# Side-chain changes in a nanobody directed at a PemK/MazF family toxin

The site on this target mixes two kinds of chemistry. Nonpolar side chains on its strands lie close to arginines and to loops bearing lysine and glutamate, so a binder has to cover an oily surface without burying unpaired charges. The target was a PemK/MazF family toxin from a type II toxin-antitoxin system of Sphingomonadales, and the binder was a 113-residue nanobody (VHH).

Target sequence: MIDLRRGDVVFYGERGEFTGKLRPGVIVQRESTLADSPSITVCGITSFSMPTHAARVALSPSPENGLEEQSFAMIDKIASISRSRVRRVFGHLNPDEINAIDRALRSWLQL

Starting nanobody: EVQLVESGGGVVQPGGSLRLSCVASRITYRLIQMAWYRQTPGNQRDWLATILLDGYTEYADSVKGRFTVSRDNAKNTVYLQMNSLRPEDTALYYCRDEMAEYWGQGTLVTVSS

Here is the predicted structure of the unmutated complex.
């Protein structure tokens, strides 16, 4: 069982039978639920830039977040995945990055 | 753009071993997720093994215990050690940069019965 925290940068598997490909994402679920939840809420991470896309949060590479190139959290690609699909914790966002994600989620979801 | 070149394929008897290499060139970034696949004529490419930058690995059930993926990050190289080879392992073997979705050209492995 992997210990998970909000703001963890993870690699997770595809839906269905595992085919070997892992995708990067950030955990955005309320931290107090992560120990017991059968589902984990993530936003995908991409290196593809779309300059006018309002639902992208820039994540610059750092030792702490584990990213190796300029990346973006896709706030519009929110997914609930089974806990077993989370395969590796690769890094963790710093507080400023988490705060930027929080602001983008509130705006996108009109909260 | 990235260029992936596989090598180390050849002809081997059943029960034998081979070590494949995949060298990446023309890259300005680290190879975060690399994988090995194989393909027989008329079939889709089958996933075999994945390795992440930090050394984490995953294997298909069909090769678990017989194949080992490893990497040398300083050389931008990924390896596939194949042991206890069987005739059904005969295939064209590819490495792939999963993040860039880029394939190598493949190296042929023949296990003759």
């Amino acid at each position: 069982m992997i210990d998970l925290r909000r703001g963890d940068v993870v690699f997770y598997g595809e839906r269905g039978e595992f085919t070997g490909k892992l995708r990067p994402g950030v955990i955005v679920q309320r931290e107090s639920t992560l120990a017991d939840s059968p589902s984990i809420t993530v936003c995908g991470i991409t290196s593809f830039s779309m300059p006018t896309h309002a639902a992208r949060v820039a994540l610059s590479p750092s030792p702490e977040n584990g990213l190796e190139e300029q990346s973006f959290a896709m706030i519009d690609k929110i997914a609930s995945i089974s806990r077993s699909r989370v395969r590796r914790v690769f890094g963790h966002l710093n507080p400023d990055e988490i705060n930027a994600i929080d602001r983008a989620l509130r705006s996108w979801l009109q909260l | 753009e990235v260029q992936l070149v596989e090598s180390g394929g050849g002809v081997v008897q059943p029960g034998g071993s081979l070590r494949l290499s995949c060298v990446a060139s023309r890259i300005t970034y680290r190879l975060i997720q690399m994988a090995w696949y194989r393909q027989t004529p008329g079939n889709q490419r089958d996933w075999l093994a994945t390795i992440l930058l930090d050394g984490y690995t995953e294997y298909a059930d069909s090769v678990k215990g017989r194949f080992t993926v490893s990497r040398d990050n300083a050389k931008n190289t990924v390896y596939l050690q194949m042991n206890s080879l069987r005739p059904e392992d005969t295939a064209l073997y590819y490495c792939r940069d999963e993040m860039a979705e880029y394939w190598g050209q493949g190296t042929l492995v023949t296990v003759s019965s």

All structures and outcomes came from computation, and none was measured in the laboratory. Each variant was compared with the reference, meaning the best design up to that point. Numbering is sequential along each chain and follows no antibody scheme. Residues belong to the binder unless labelled as the target's.

## Y56L and R96G

In CDR2, Y56 lay against target R87 and R88 and hydrogen-bonded to the backbone of the former. R96, in CDR3, sat near the like charge of target K21. Together, Y56L and R96G were predicted to make the nanobody bind far worse.

The complex could not be modelled reliably. Losing the tyrosine's ring and hydroxyl may have outweighed any relief of repulsion, and glycine may also have loosened CDR3.

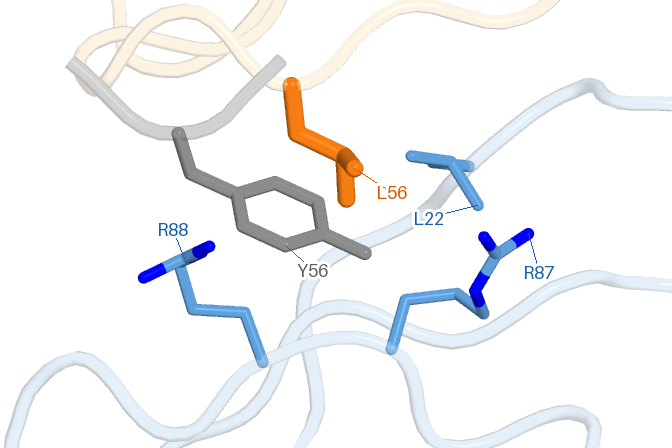
Y56L near target L22, R87 and R88, with the old side chain in gray, the new one in orange and target residues in blue. These views use one predicted model apiece and draw its polar contacts as dashes; the text goes by what most predictions agree on, which may be fewer bonds.

## Q33K, L52V and Y56R

Q33, in CDR1, touched target L22 and hydrogen-bonded to its backbone. In CDR2, L52 met target F11, L22 and R88, and Y56 met target R87 and R88. Computed against the reference, Q33K, L52V and Y56R were strongly negative for binding.

No dependable binding geometry emerged. Plausibly, added positive charge suited this basic region poorly, while valine covered less nonpolar surface than leucine.

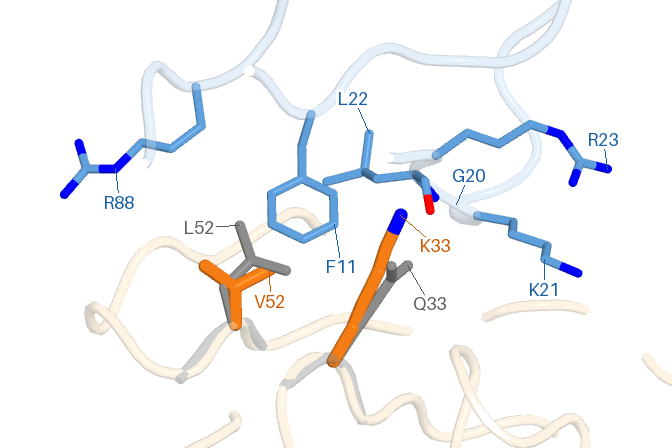
L52V and Q33K, overlaid on the reference pose, with target F11, K21, L22 and R88.

## A100T

A100, in CDR3, had no persistent contact with the target. Swapping in threonine left the nanobody a stronger predicted binder, and this variant became the reference.

T100 had no persistent contact either, but R96 no longer sat near target K21. The β-branched residue may have acted indirectly, by adjusting the shape of the loop.

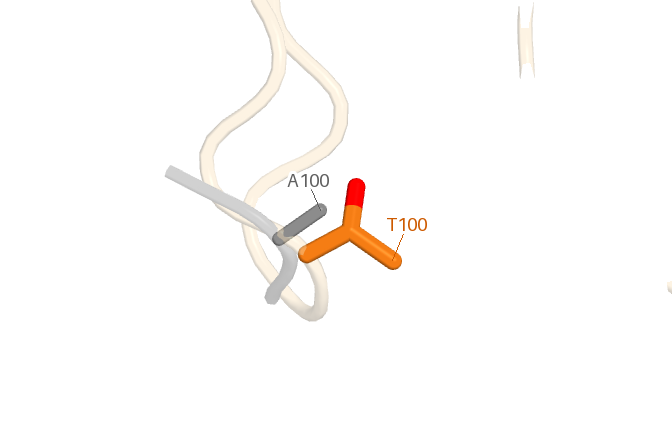
A100T, with no target residue near enough to be drawn.

## Y29H, L52M and D54E

Y29, in CDR1, rested on target E69, and L52 contacted target F11, L22, R88 and F90. D54, in CDR2, formed a salt bridge with target R88 and touched target F90. Y29H, L52M and D54E amounted to a large loss for predicted binding.

The variant could not be placed with confidence. Although chemically mild, the mutations put longer, more flexible side chains at 52 and 54, which may have spoiled a close fit.

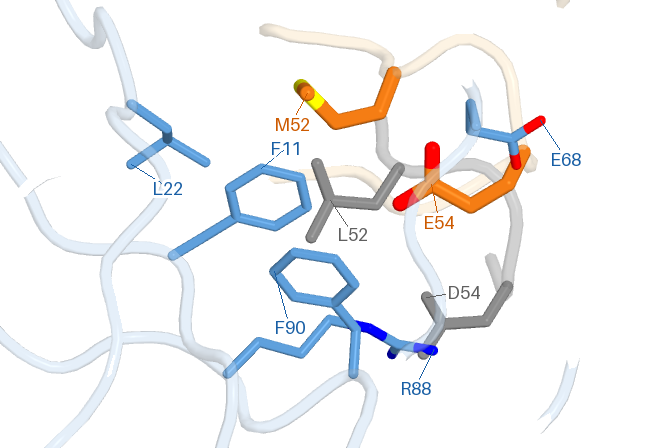
L52M and D54E among target F11, L22, E68, R88 and F90.

## Q33Y, T50R and D54Y

Q33 and the CDR2 residue T50 hydrogen-bonded to the target backbone at L22 and G20, respectively, while D54 paired with target R88. The modelled outcome of Q33Y, T50R and D54Y for engagement of the target was a large loss.

No credible complex was obtained. All three side chains grew and the acidic partner of target R88 disappeared, so crowding and lost charge pairing were both possible causes.

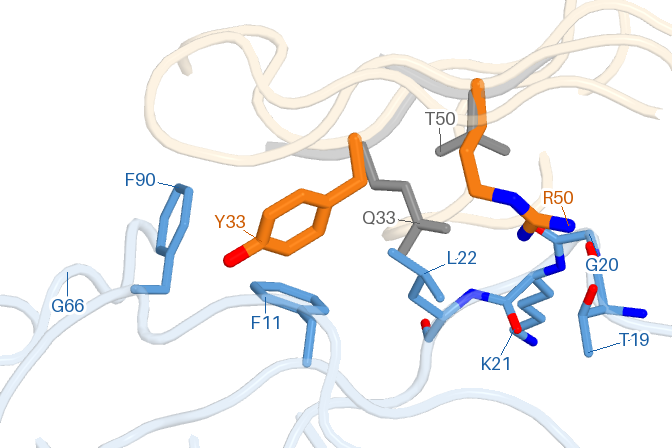
Q33Y and T50R, overlaid on the reference pose, with target F11, T19, G20, K21 and L22.

## T50S

T50S removed a methyl group from the residue that hydrogen-bonded to the backbone of target G20. It was predicted to make the nanobody bind far worse.

Serine kept the hydrogen bond, and R96 returned to the vicinity of target K21. That repulsion may have contributed, but the contacts did not explain so large an effect.

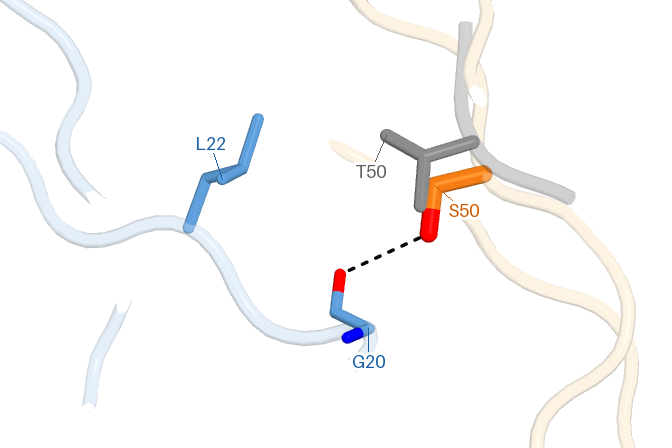
T50S beside target G20 and L22.

## T50H and E58Q

T50 bonded to the backbone of target G20, and E58, also in CDR2, lay against target R87 in a salt bridge. Relative to the reference, the computed effect of T50H and E58Q on binding was strongly negative.

The bound arrangement was uncertain. Neutral glutamine cannot form a salt bridge, and histidine may have been too bulky beside the target loop, but the two effects could not be separated.

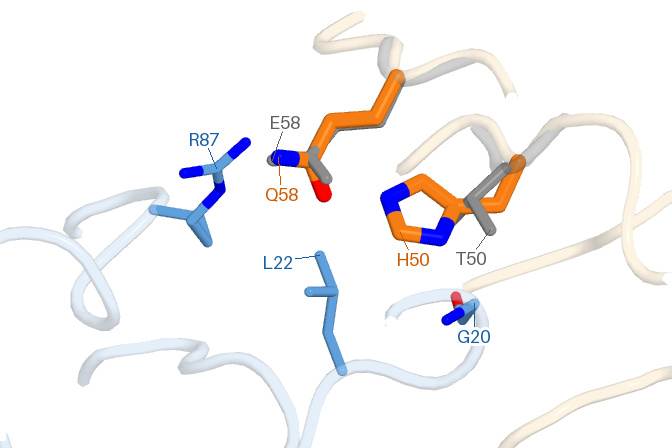
E58Q and T50H, overlaid on the reference pose, with target G20, L22 and R87.

## Y29R, I32L and Q33L

These mutations all fell in CDR1. Y29 touched target E69, I32 met target F11, E68 and F90, and Q33 bonded to the backbone of target L22. Swapping in Y29R, I32L and Q33L gave a stronger predicted binder, which became the reference.

R29 contacted target E68 and formed a salt bridge with target E69. L32 lay against target F11, L67 and F90, and L33 against target F11 and L22. The pose shifted, and positions 33, 50 and 56 lost their hydrogen bonds to the target backbone. Y37 gained a hydrogen bond to target K21, W47 exchanged target T19 for K21, and T50 reached target L22. Charge pairing and nonpolar contact probably outweighed the lost bonds, although no single mutation could be credited.

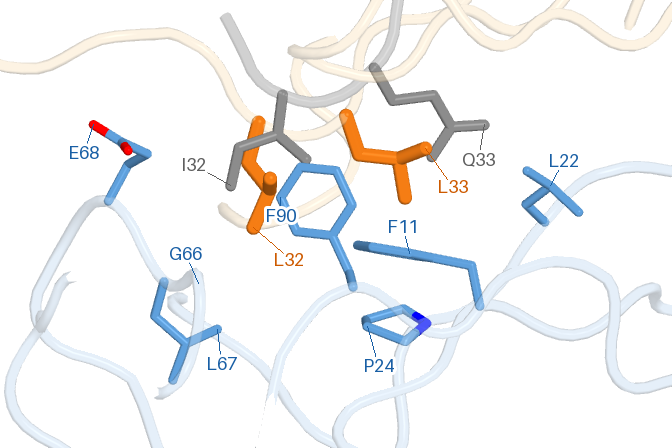
I32L and Q33L with target F11, L22, P24, L67, E68 and F90.

## L32A, L53Y and T100G

L32 contacted target F11, L67 and F90, and L53, in CDR2, met target E68 and F90. T100 only grazed target S47, F48 and E69. L32A, L53Y and T100G were a large loss for computed binding.

A32 scarcely reached target F11, Y53 had no lasting contact, and D54 left target F90. New CDR3 contacts, including a hydrogen bond from the G100 backbone to target S47, apparently did not compensate for the missing leucines.

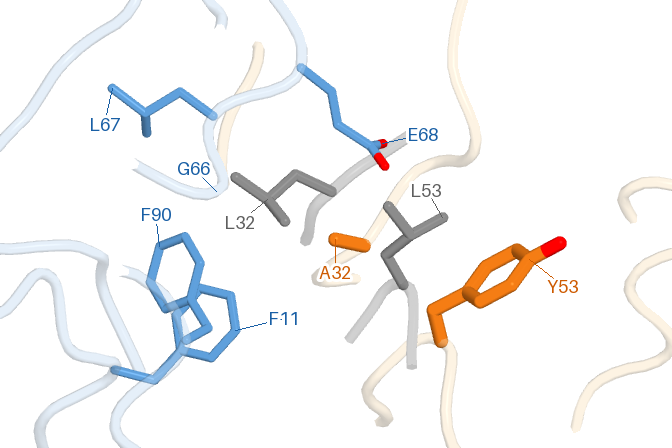
L32A and L53Y with target F11, L67, E68 and F90.

## D54S

D54 paired with target R88 and leaned on target F90. The predicted outcome of D54S for target engagement was a loss.

Serine held no stable contact, and its neighbors also suffered: L53 parted from target F90, Y56 from target R87 and L32 from target F11. The salt bridge probably helped to seat the surrounding residues.

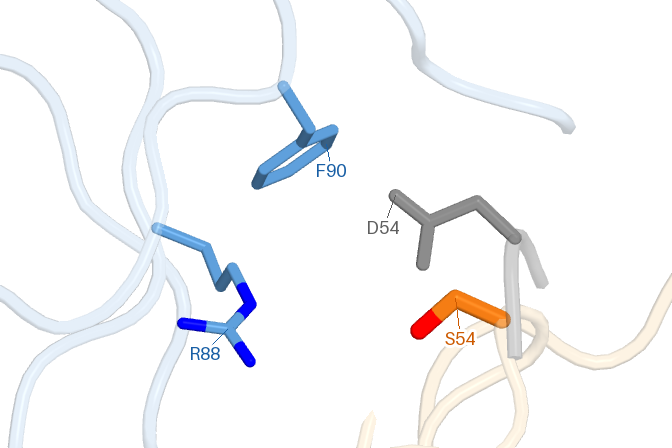
D54S beside target R88 and F90.

## Y56K

Y56 now lay across target L22, R87 and R88. Y56K was predicted to make the nanobody bind far worse.

Lysine only brushed target R87, while L52 lost target R88 and L32 lost target F11 and F90. An aromatic ring offers arginines a flat surface, whereas a flexible cation was probably repelled. Since the tyrosine's backbone hydrogen bond was already absent, its value here seemed to lie in the ring.

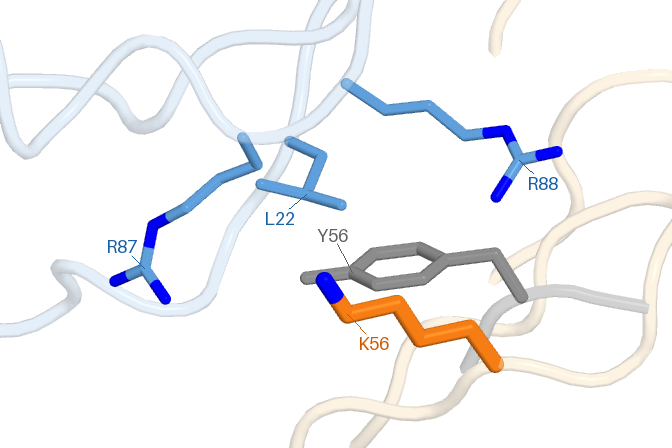
Y56K beside target L22, R87 and R88.

## Y56P, Y59I and M99S

Y56 covered target L22, R87 and R88, and the backbone of Y59, in CDR2, bonded to target T19. M99, in CDR3, touched target P24 and made main-chain hydrogen bonds with target S47 and F48. Computed against the reference, Y56P, Y59I and M99S were strongly negative for binding.

No trustworthy pose resulted. Proline may have distorted CDR2 as well as removing the ring, and serine offered less nonpolar surface than methionine.

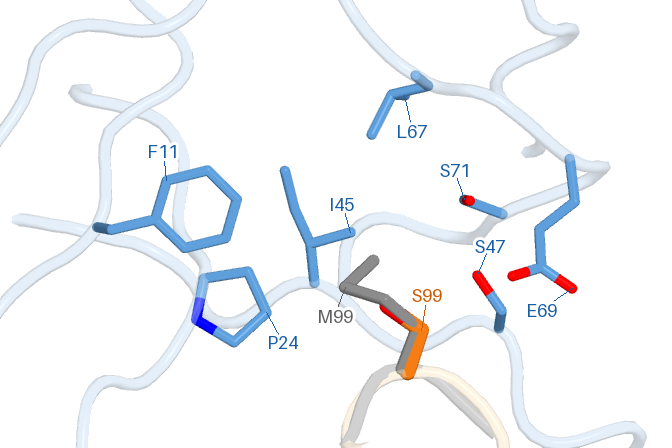
M99S, overlaid on the reference pose, with target F11, P24, I45 and S47.

## L33V

L33 spanned target F11 and L22. Swapping in valine left the nanobody a weaker predicted binder.

V33 retained target F11 but not target L22, and the backbone bonds from Y59 to target T19 and from M99 to target F48 disappeared. Both side chains are nonpolar, so reach and shape probably made the difference.

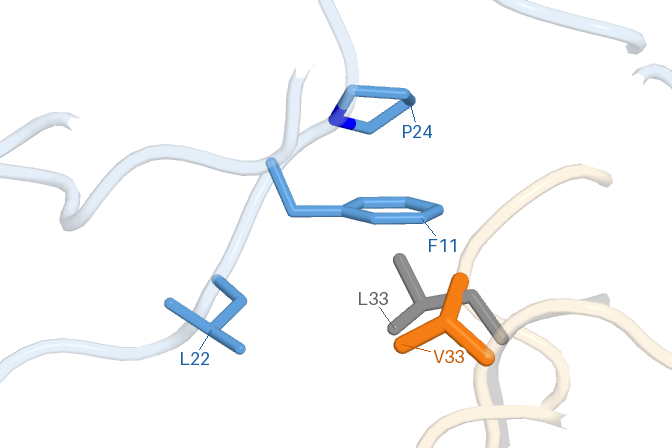
L33V with target F11, L22 and P24.

## R29W

R29 lay along target E68 and E69, forming a salt bridge with the latter. R29W was a loss for modelled binding.

Tryptophan still touched target E69 and hydrogen-bonded to it, but the ion pair was gone. A neutral donor appeared to serve this acidic loop less well than a positive charge.

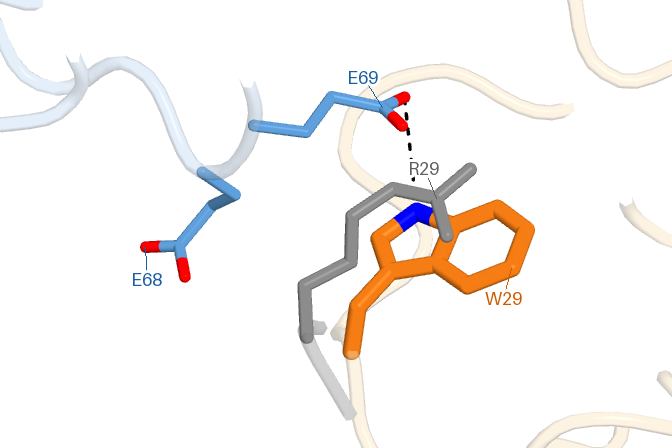
R29W beside target E68 and E69.

## R29L, R30G and L52F

R29 and its CDR1 neighbor R30 formed salt bridges with target E69 and E68, respectively, and L52 nestled among target F11, L22 and R88. The computed outcome of R29L, R30G and L52F for engagement was a large loss.

The variant had no well-defined placement on the target. Removing both arginines may have left the acidic loop unpaired, and phenylalanine may have overfilled the leucine's space.

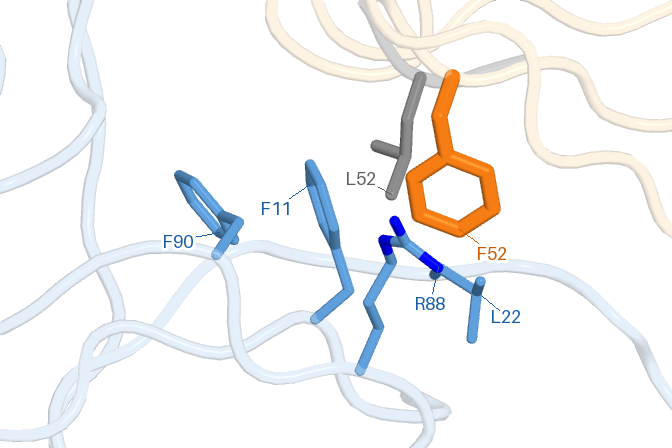
L52F among target F11, L22, R88 and F90.

## T50S and E98D

T50 rested on target L22, and E98, in CDR3, made only glancing contact with target K21. T50S and E98D were predicted to make the nanobody bind better, and both were kept.

Both positions retained their contacts, and M99 gained one with target F11, so the benefit may have been indirect. T50S alone had been strongly unfavorable before the pose shifted. Either its new surroundings or the accompanying E98D could account for the reversal.

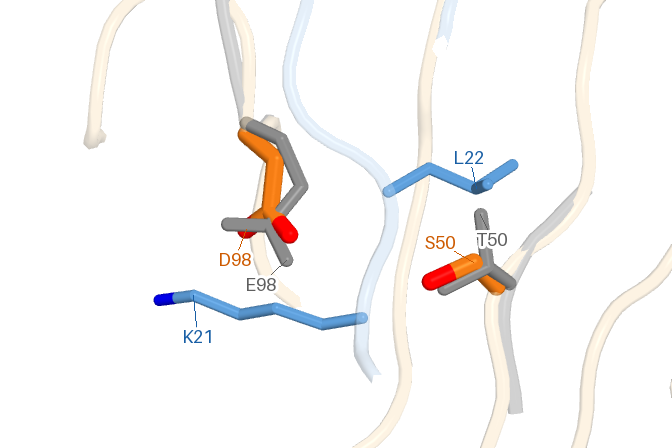
T50S and E98D with target K21 and L22.

## The resulting design

The best design carried Y29R, I32L, Q33L, T50S, E98D and A100T. Its interface was modelled with confidence, and its predicted binding was far better than that of the starting nanobody.

Final sequence: EVQLVESGGGVVQPGGSLRLSCVASRITRRLLLMAWYRQTPGNQRDWLASILLDGYTEYADSVKGRFTVSRDNAKNTVYLQMNSLRPEDTALYYCRDDMTEYWGQGTLVTVSS

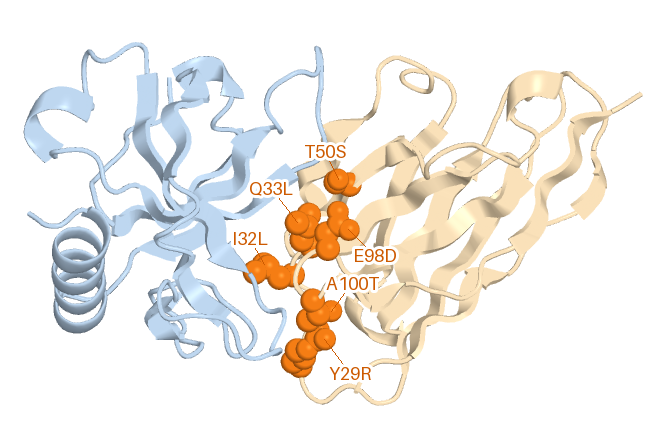
The whole final complex, with the target in pale blue, the binder in pale orange and side chains that differ from the start as orange spheres.

## What the predictions favored against this target

The predictions favored a closely fitted nonpolar center, with leucines at binder positions 32, 33, 52 and 53 together covering target F11, L22, L67 and F90. Beside it, an aromatic Y56 lay against target R87 and R88, while M99 reached target F11 and P24 and bonded through its backbone to target S47 and F48.

Complementary charges surrounded this center. R29 and R30 faced target E69 and E68, and D54 and E58 faced target R88 and R87. Single mutations supported the choices at 29, 33, 54 and 56, whereas the others rested on contacts and combined changes. Threonine was preferred to alanine at 100. Position 50 held a small hydroxyl residue in every favored design, with the choice between serine and threonine depending on context.

The changes to avoid, by these predictions, were shortening the central leucines, removing the peripheral salt bridges and placing positive charge opposite the target's arginines. Bulkier residues at 50, 52 and 53 also appeared only in strongly disfavored variants, although none was tested alone.